A phenylalanine on a target helix stood out at this site, its ring lying against both the first and third helices of a 65-residue minibinder. The target was a bacterial type I restriction modification DNA specificity domain-containing protein. All structures and effects on binding were computed, not measured.

Target sequence: MRGGGAYDSSSIKVEFKTLGDIAKFIRGKGLSKKNTGKGNIPIIHYGELYTIYGNYINEVKSSTQRENINNSPMISKGDLLLPLSSTTKNAQIGKVSAYRCDNEAFLGGDAVLLRHQQNDGFLVYLLNSSWFEKLKMRTVKGTTITHLDINKFKQLQIPIPPLEIQEKIVKILDKFTELQAELQAELQARKKQYEFYREKLLSIETLSQLSDKWGGGMTPQR

Starting binder sequence: DKILQIFRDFIIEVLAAMASGKLVDKLKKKLEKEHLKKAKKEKNGPLYKAPKKGAKEFLKIIKES

Structure prediction before any mutation:
């Protein structure tokens, strides 16, 4: 061996790949908000990715009539949904969600679906991370309304481990997310209990103070 | 919330280091210590212990493969 470094034959191969290499980007089109809710065809508007949906979309909240589906692309299970616009006072531009419904839905304007061969949960955690936010912000332009430059976004590189490892990472992160949600709910319940008893104690203290004044001077004569 | 972000970022930083071809075992340990130190500063009782346990589980996964 004439100067080779040590081979780490037990190492998992993780490769940087561009988003354009790992996914096909299909632009959403059309779908007026005025027609929302008048039919039974599931649709997703880009703003709903910031307001209604989290990491995983297990139920579509908006619908329209079939005649309103012109050239809007159909969303398939496993696709990531990427909103391309945001206001300056709102959340993380380009927050993604994974579509996990079995039935078809259609994607409106100002959004892109990413059709890929990776684990959808892994990509959601990666693309919504603070690590990726630093890279993503290089592709954002505008002041009052910000827009994501899709051609620059496609060039961003992300670390891709084997699918088996992606699945194991997602299992860990999903358990952590669930635990955090459970602890947050318990914390809120305990806060409500504490605030109730704190207000009760303050009321008892107030009545005790009024009782002392009534023993010495009963009336709001001053 | 911040704790989940710190743990997620730790996993991704380890993956990025592995993709860069760096000597992984020492770097994984260094990254683990740095992220656990950040998590400890957030002082979140049960949530702090969950990232430490999760970090050990993750490092075991990438070591065994």
């Amino acid at each position: 061996m004439r100067g080779g470094g040590a081979y780490d034959s037990s190492s998992i191969k993780v490769e940087f790949k561009t988003l354009g290499d790992i996914a096909k980007f299909i632009r959403g089109k059309g779908l007026s908000k005025k027609n929302t809710g008048k039919g039974n065809i599931p649709i997703i508007h880009y703003g709903e990715l910031y307001t209604i949906y989290g990491n995983y979309i297990n139920e579509v909240k908006s619908s329209t009539q079939r005649e309103n589906i012109n050239n809007s692309p159909m969303i398939s299970k496993g696709d990531l949904l990427l909103p391309l616009s945001s206001t300056t006072k709102n959340a993380q531009i380009g927050k993604v969600s994974a579509y996990r419904c079995d039935n078809e839905a259609f994607l409106g304007g100002d959004a892109v679906l990413l059709r890929h061969q990776q684990n959808d949960g892994f990509l959601v955690y990666l693309l919504n991370s603070s690590w990726f936010e630093k890279l993503k912000m290089r592709t954002v332009k505008g002041t009052t309304i910000t827009h994501l430059d899709i051609n620059k976004f496609k060039q961003l590189q992300i670390p891709i481990p084997p699918l088996e490892i992606q699945e194991k990472i997602v299992k860990i992160l999903d358990k952590f997310t669930e635990l955090q949600a459970e602890l947050q709910a318990e914390l809120q319940a305990r806060k409500k209990q504490y605030e109730f008893y704190r207000e009760k104690l303050l009321s008892i203290e107030t009545l005790s103070q009024l009782s002392d004044k009534w023993g010495g001077g009963m009336t709001p004569q001053r | 919330d911040k704790i989940l972000q710190i743990f997620r970022d730790f996993i991704i930083e380890v993956l990025a280091a592995m993709a860069s071809g760096k000597l992984v075992d020492k770097l994984k340990k260094k990254l683990e210590k740095e992220h656990l130190k950040k998590a400890k500063k957030e002082k979140n009782g049960p949530l702090y212990k969950a990232p430490k346990k999760g970090a050990k589980e993750f490092l075991k996964i990438i070591k065994e493969s």

That ring, target Phe176, met binder Ile3, Leu4, Phe7, Ala50 and Pro51. The binder's first helix continued across a largely hydrophobic surface toward target Val14 and Phe16. All edits below refer to the binder.

## Round 1

In the starting design, p.Val24Ser seemed highly favorable to predicted binding, and it was carried forward. Neither residue made steady contact with the target from this loop position, so the contacts did not explain the gain. A small polar residue may have suited the loop better than a branched hydrophobic one.

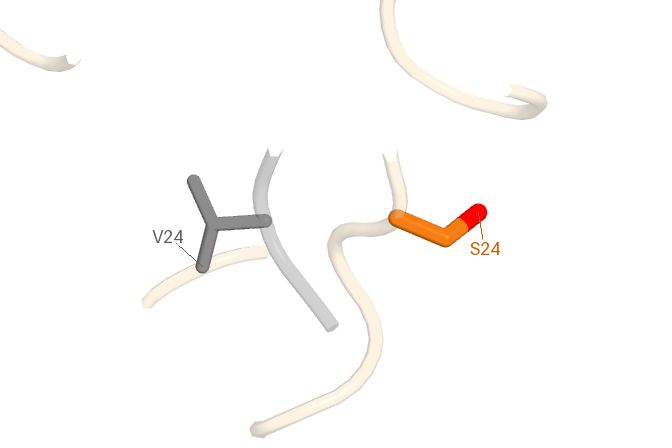
The p.Val24Ser site, with the old side chain gray and the new one orange; target residues, blue in close-ups, were too distant to draw. Here and below, any dashes link polar atoms that lie close in one sampled model; the text counts only contacts that most of the models share.

## Round 2

After p.Ile12Trp/p.Pro46Tyr, predicted affinity was lower than for the best design so far, and the pair was dropped. In the first helix, binder Ile12 had contacted target Leu126 and Trp131; tryptophan also reached Phe122, Tyr125, Ser129 and Leu173. In the third, Tyr46 kept proline's contact with target Leu183. Binder Gln5 gained a hydrogen bond to target Ser130, while binder Asp9 lost its bond to that residue's backbone. The bulky indole may have displaced the helix, although neither edit was tested alone.

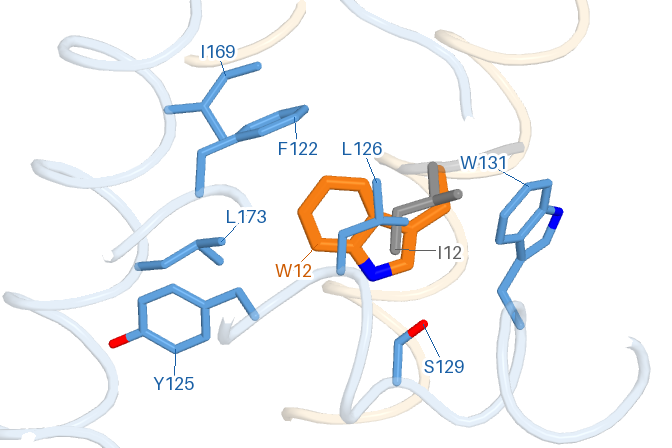
The p.Ile12Trp site with target Phe122, Tyr125, Leu126 and Trp131.

## Round 3

With p.Phe58Leu in place, the target was predicted to be engaged far worse than by the best design so far, so Phe58 stayed. Both side chains reached from the third helix to target Ile169. The broader aromatic ring possibly filled this space, or supported the binder's helices, better than leucine.

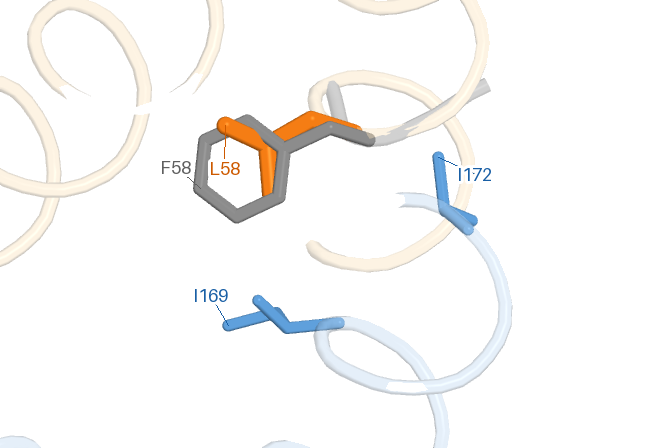
The p.Phe58Leu site with target Ile169 and Ile172.

## Round 4

The edit p.Ala16Leu was expected to leave binding about as it was, and was not kept. Alanine in the first helix had touched target Phe16, and leucine added Trp131 and Pro159. Losses elsewhere may have offset this, as binder Leu4 left target Thr177 and binder Asp9 lost its hydrogen bond to the target Ser130 backbone.

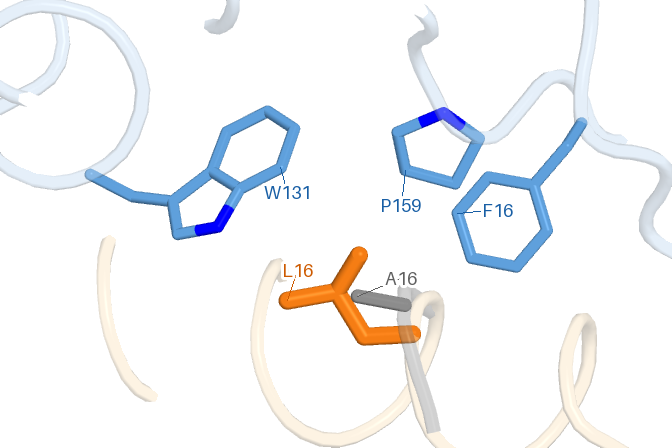
The p.Ala16Leu site with target Phe16, Trp131 and Pro159.

## Round 5

Predicted affinity for p.Ile12Gln/p.Met18Trp was classed as severely compromised, and both edits were discarded. From the first helix, binder Ile12 had covered target Leu126 and Trp131, and binder Met18 had covered target Ile12 and Val14. The variant could not be placed reliably on the target. A polar amide in a hydrophobic patch, an oversized indole, or both could have been responsible.

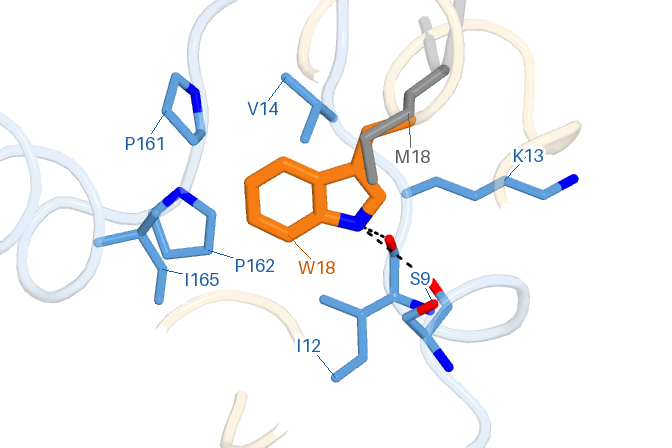
The p.Met18Trp site with target Ile12, Val14, Pro161 and Ile165.

## Round 6

Placed in the best design so far, p.Ala19Gly appeared inconsequential for predicted binding and was not adopted. Binder Ala19, in the first helix, had rested on target Val14, Glu15 and Phe16, whereas glycine only grazed Val14 and Phe16. Binder Ala16 also parted from target Phe16. The missing methyl group apparently contributed little.

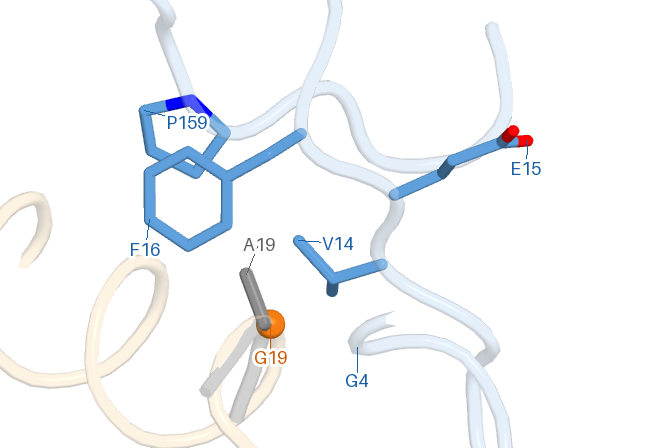
The p.Ala19Gly site with target Val14, Glu15 and Phe16.

## Round 7

After p.Ala19Leu/p.Ser65Met, computed affinity was far lower, and the pair was rejected. Binder Ala19 had faced the target strand at Glu15 and Phe16, while the terminal Ser65 had touched target Ile12 and formed a backbone-to-backbone hydrogen bond with target Ser11. The variant's binding arrangement was uncertain. Leucine may have been too large beside the strand, but its effect was not separated from that of methionine.

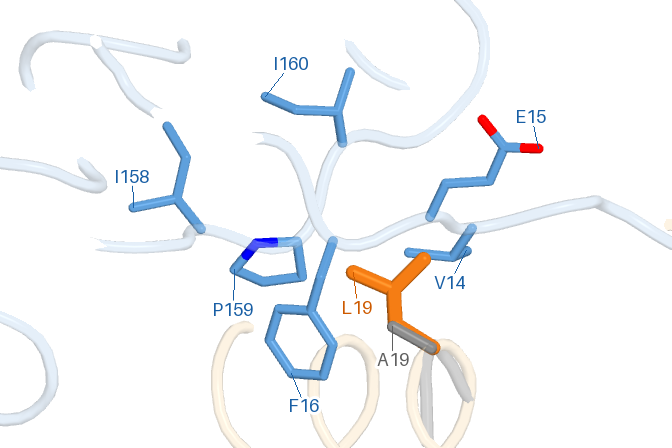
The p.Ala19Leu site, with the variant overlaid on the earlier design's pose, beside target Val14, Glu15, Phe16 and Pro159.

## Round 8

With p.Ile3Leu/p.Ser65Asn, the modelled target was engaged about as well as by the best design so far, which was retained. Leu3 preserved the first helix's hydrophobic contact with target Phe176. Asn65 kept target Ile12 and added Ile165, but lost the bond to Ser11. Contacts elsewhere with target Thr177, Gln180 and Leu183 lapsed without evident net cost.

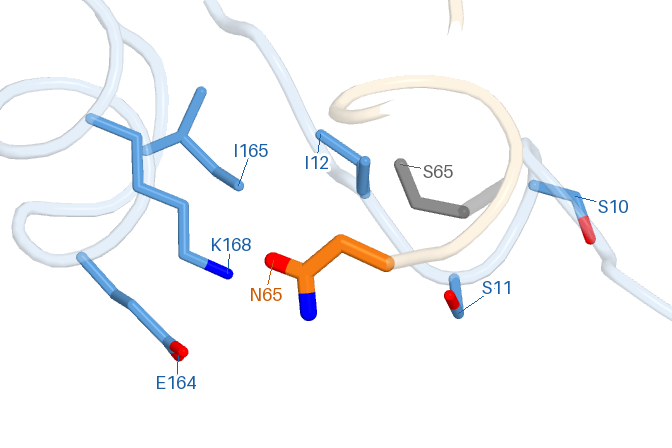
The p.Ser65Asn site with target Ser11, Ile12 and Ile165.

## Round 9

The edit p.Glu57Gln was expected to leave binding essentially unchanged and was set aside. Both residues lay against target Ile172 from the third helix, suggesting that the contact relied on their shared aliphatic stem and not on charge.

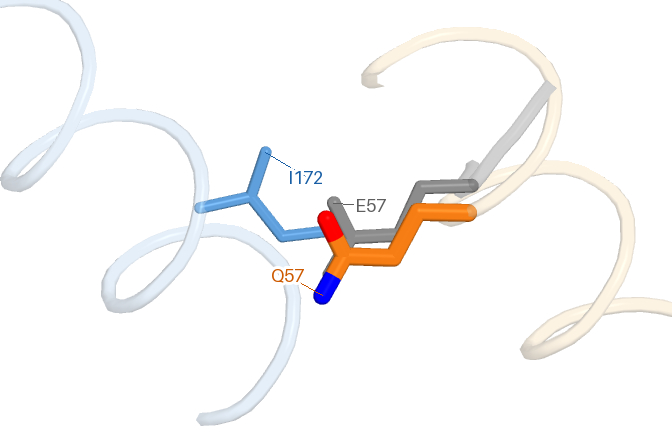
The p.Glu57Gln site with target Ile172.

## Round 10

For p.Ser65Asn alone, predicted affinity was classed as essentially unaltered, and serine remained. The binder's terminus again kept target Ile12 and exchanged its backbone hydrogen bond with target Ser11 for contact with Ile165, apparently an even trade.

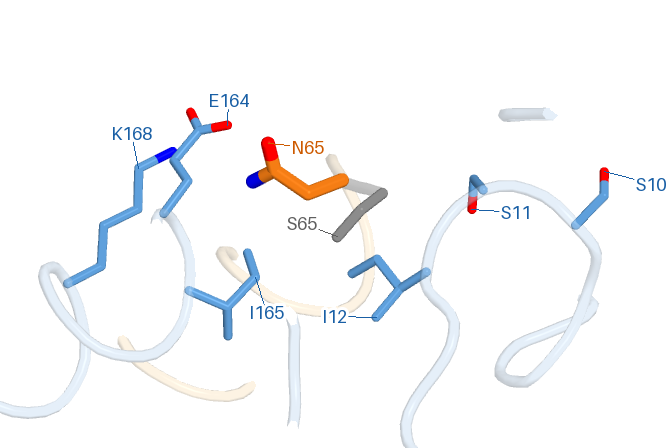
The p.Ser65Asn site beside target Ser10, Ser11, Ile12 and Ile165.

## Round 11

The edit p.Arg8Lys seemed to matter little for predicted binding and was not carried forward. Arginine in the first helix had touched target Tyr125 and Ser129; lysine, also long and positive, touched Tyr125 and Leu173. Binder Gln5 gained hydrogen bonds to target Ser130, while binder Ile62 lost contact with target Ile12.

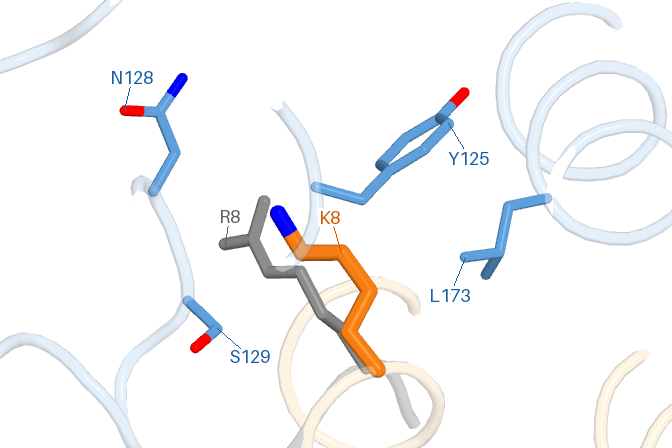
The p.Arg8Lys site with target Tyr125, Ser129 and Leu173.

## Round 12

After p.Ile3Ala, predicted affinity was about the same, and isoleucine was kept. Binder Ile3 had leaned on target Phe176, whereas alanine had no consistent target partner. Other binder residues around the ring probably made this contact dispensable.

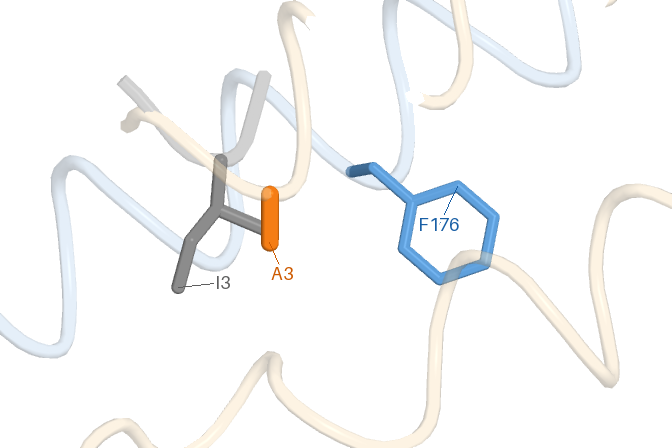
The p.Ile3Ala site with target Phe176.

## Round 13

With p.Lys28Ala/p.Pro51Met in place, predicted engagement was far better than for the best design so far, and both edits were carried forward. In the second helix, Lys28 had lacked a steady target contact, but Ala28 met target Tyr7. In the third, Met51 only brushed target Phe176, against which proline had packed. Binder Leu47 now reached that ring, while contacts of Leu4 with target Thr177 and Pro46 with target Leu183 disappeared.

Alanine may have made room for the tyrosine, and replacing proline may have regularized the third helix. Neither edit could be credited alone.

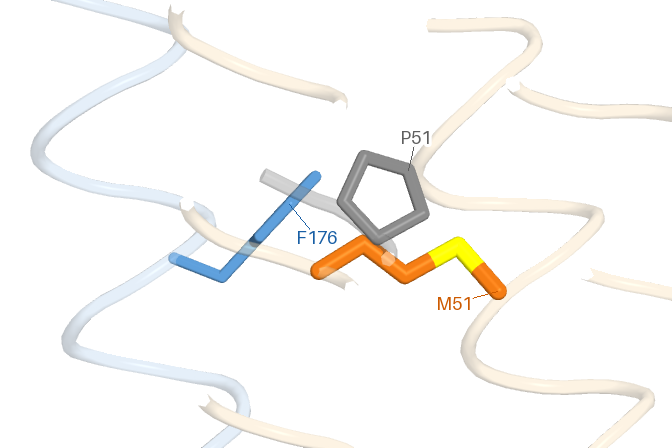
The p.Pro51Met site with target Phe176.

## Round 14

In this new background, p.Ser65Asn was expected to leave binding much as it was, and was not retained. Serine had touched target Ile12 and hydrogen-bonded through its backbone to target Ser11. Asparagine kept both, adding a backbone-to-backbone bond with Ser11 and contact with target Ile165, to no clear benefit.

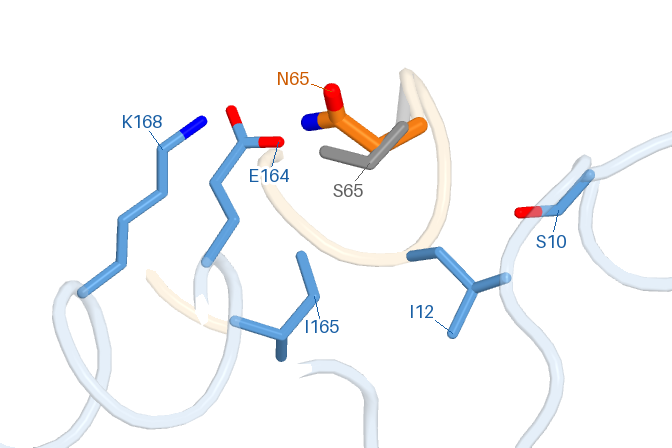
The p.Ser65Asn site with target Ser10, Ile12 and Ile165.

## Round 15

Predicted affinity for p.Asp1Pro/p.Glu57Arg was classed as effectively unaltered, and neither edit was kept. The binder's first residue still only skimmed target Gln180. Arg57 met target Ile172 as glutamate had, again suggesting that charge mattered little there.

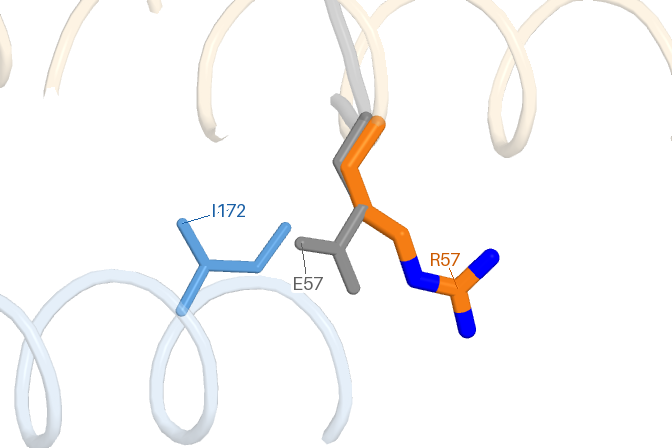
The p.Glu57Arg site with target Ile172.

## Round 16

In the best design so far, p.Ile61Met appeared neutral for modelled binding and was not adopted. Isoleucine in the third helix had lain along target Lys168. The longer, flexible methionine also reached target Ile165, but either hydrophobic side chain seemed sufficient.

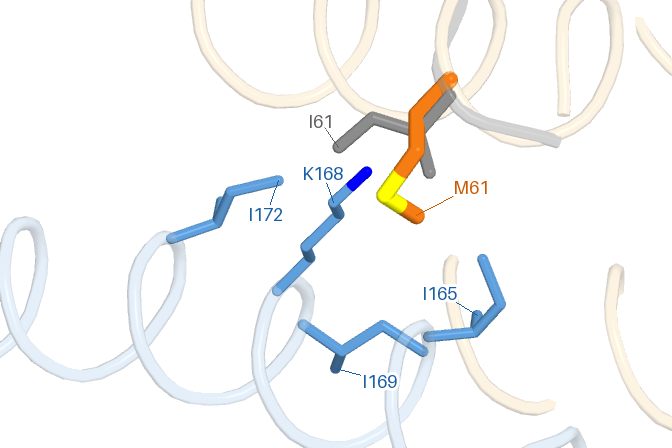
The p.Ile61Met site with target Ile165, Lys168, Ile169 and Ile172.

## Round 17

The pair p.Arg8Val/p.Ala50Ser was expected to leave binding roughly unchanged and was not kept. Val8 maintained arginine's contacts with target Tyr125, Ser129 and Leu173, suggesting that a positive charge was unnecessary. Ser50, in the third helix, remained against target Phe176, and binder Ile12 gained contact with target Pro159.

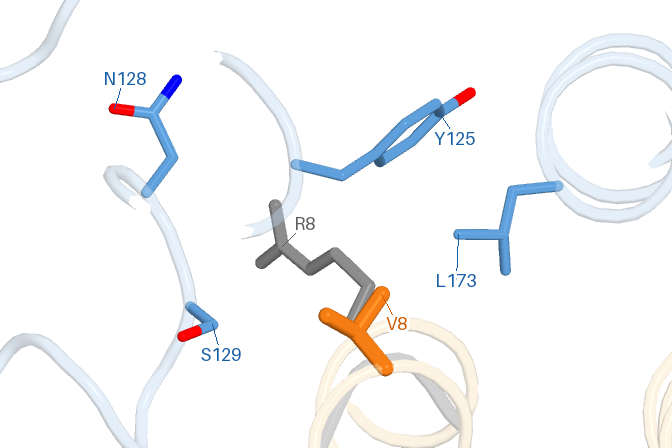
The p.Arg8Val site with target Tyr125, Asn128, Ser129 and Leu173.

## Resulting design and target preferences

The best design overall carried p.Val24Ser/p.Lys28Ala/p.Pro51Met. It was predicted to bind far better than the starting design, with a confidently modelled interface.

Final binder sequence: DKILQIFRDFIIEVLAAMASGKLSDKLAKKLEKEHLKKAKKEKNGPLYKAMKKGAKEFLKIIKES

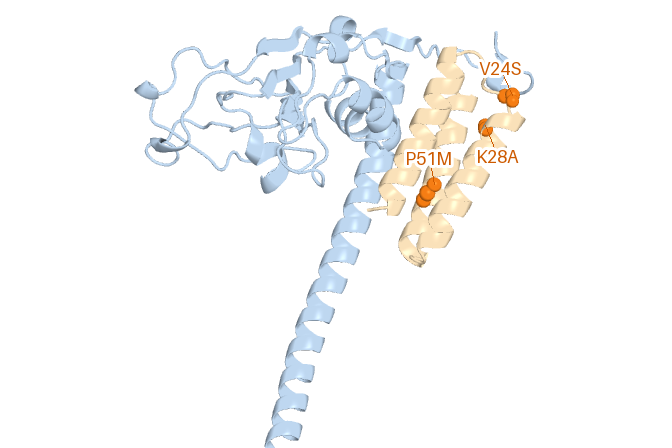
The final complex, with the target pale blue, the binder pale orange and side chains differing from the start as orange spheres.

The predictions favored a hydrophobic face on the binder's first helix. Phe7 and Ile11 met the target helix around Leu173, Ile12 met target Leu126 and Trp131, and Leu15 and Met18 lay by target Val14. Binder Asp9 added hydrogen bonds to the backbone of target Ser130 and Trp131. These roles rested mainly on modelled contacts, since none of these positions was edited alone.

On the third helix, the predictions favored aromatic Phe58 against target Ile169, with Leu47 beside target Phe176. They also favored small, polar Ser24 in the binder loop, and Ala28 beside target Tyr7 in combination with Met51 in place of proline. Binder positions 1, 3, 8, 16, 50, 57 and 61 tolerated the replacements tried, as did position 65 with asparagine, and extra contacts alone did not ensure a gain.

Alanine or glycine suited binder position 19. The predictions argued against leucine at 58, and against the paired edits that put tryptophan or glutamine at 12, tryptophan at 18 or leucine at 19.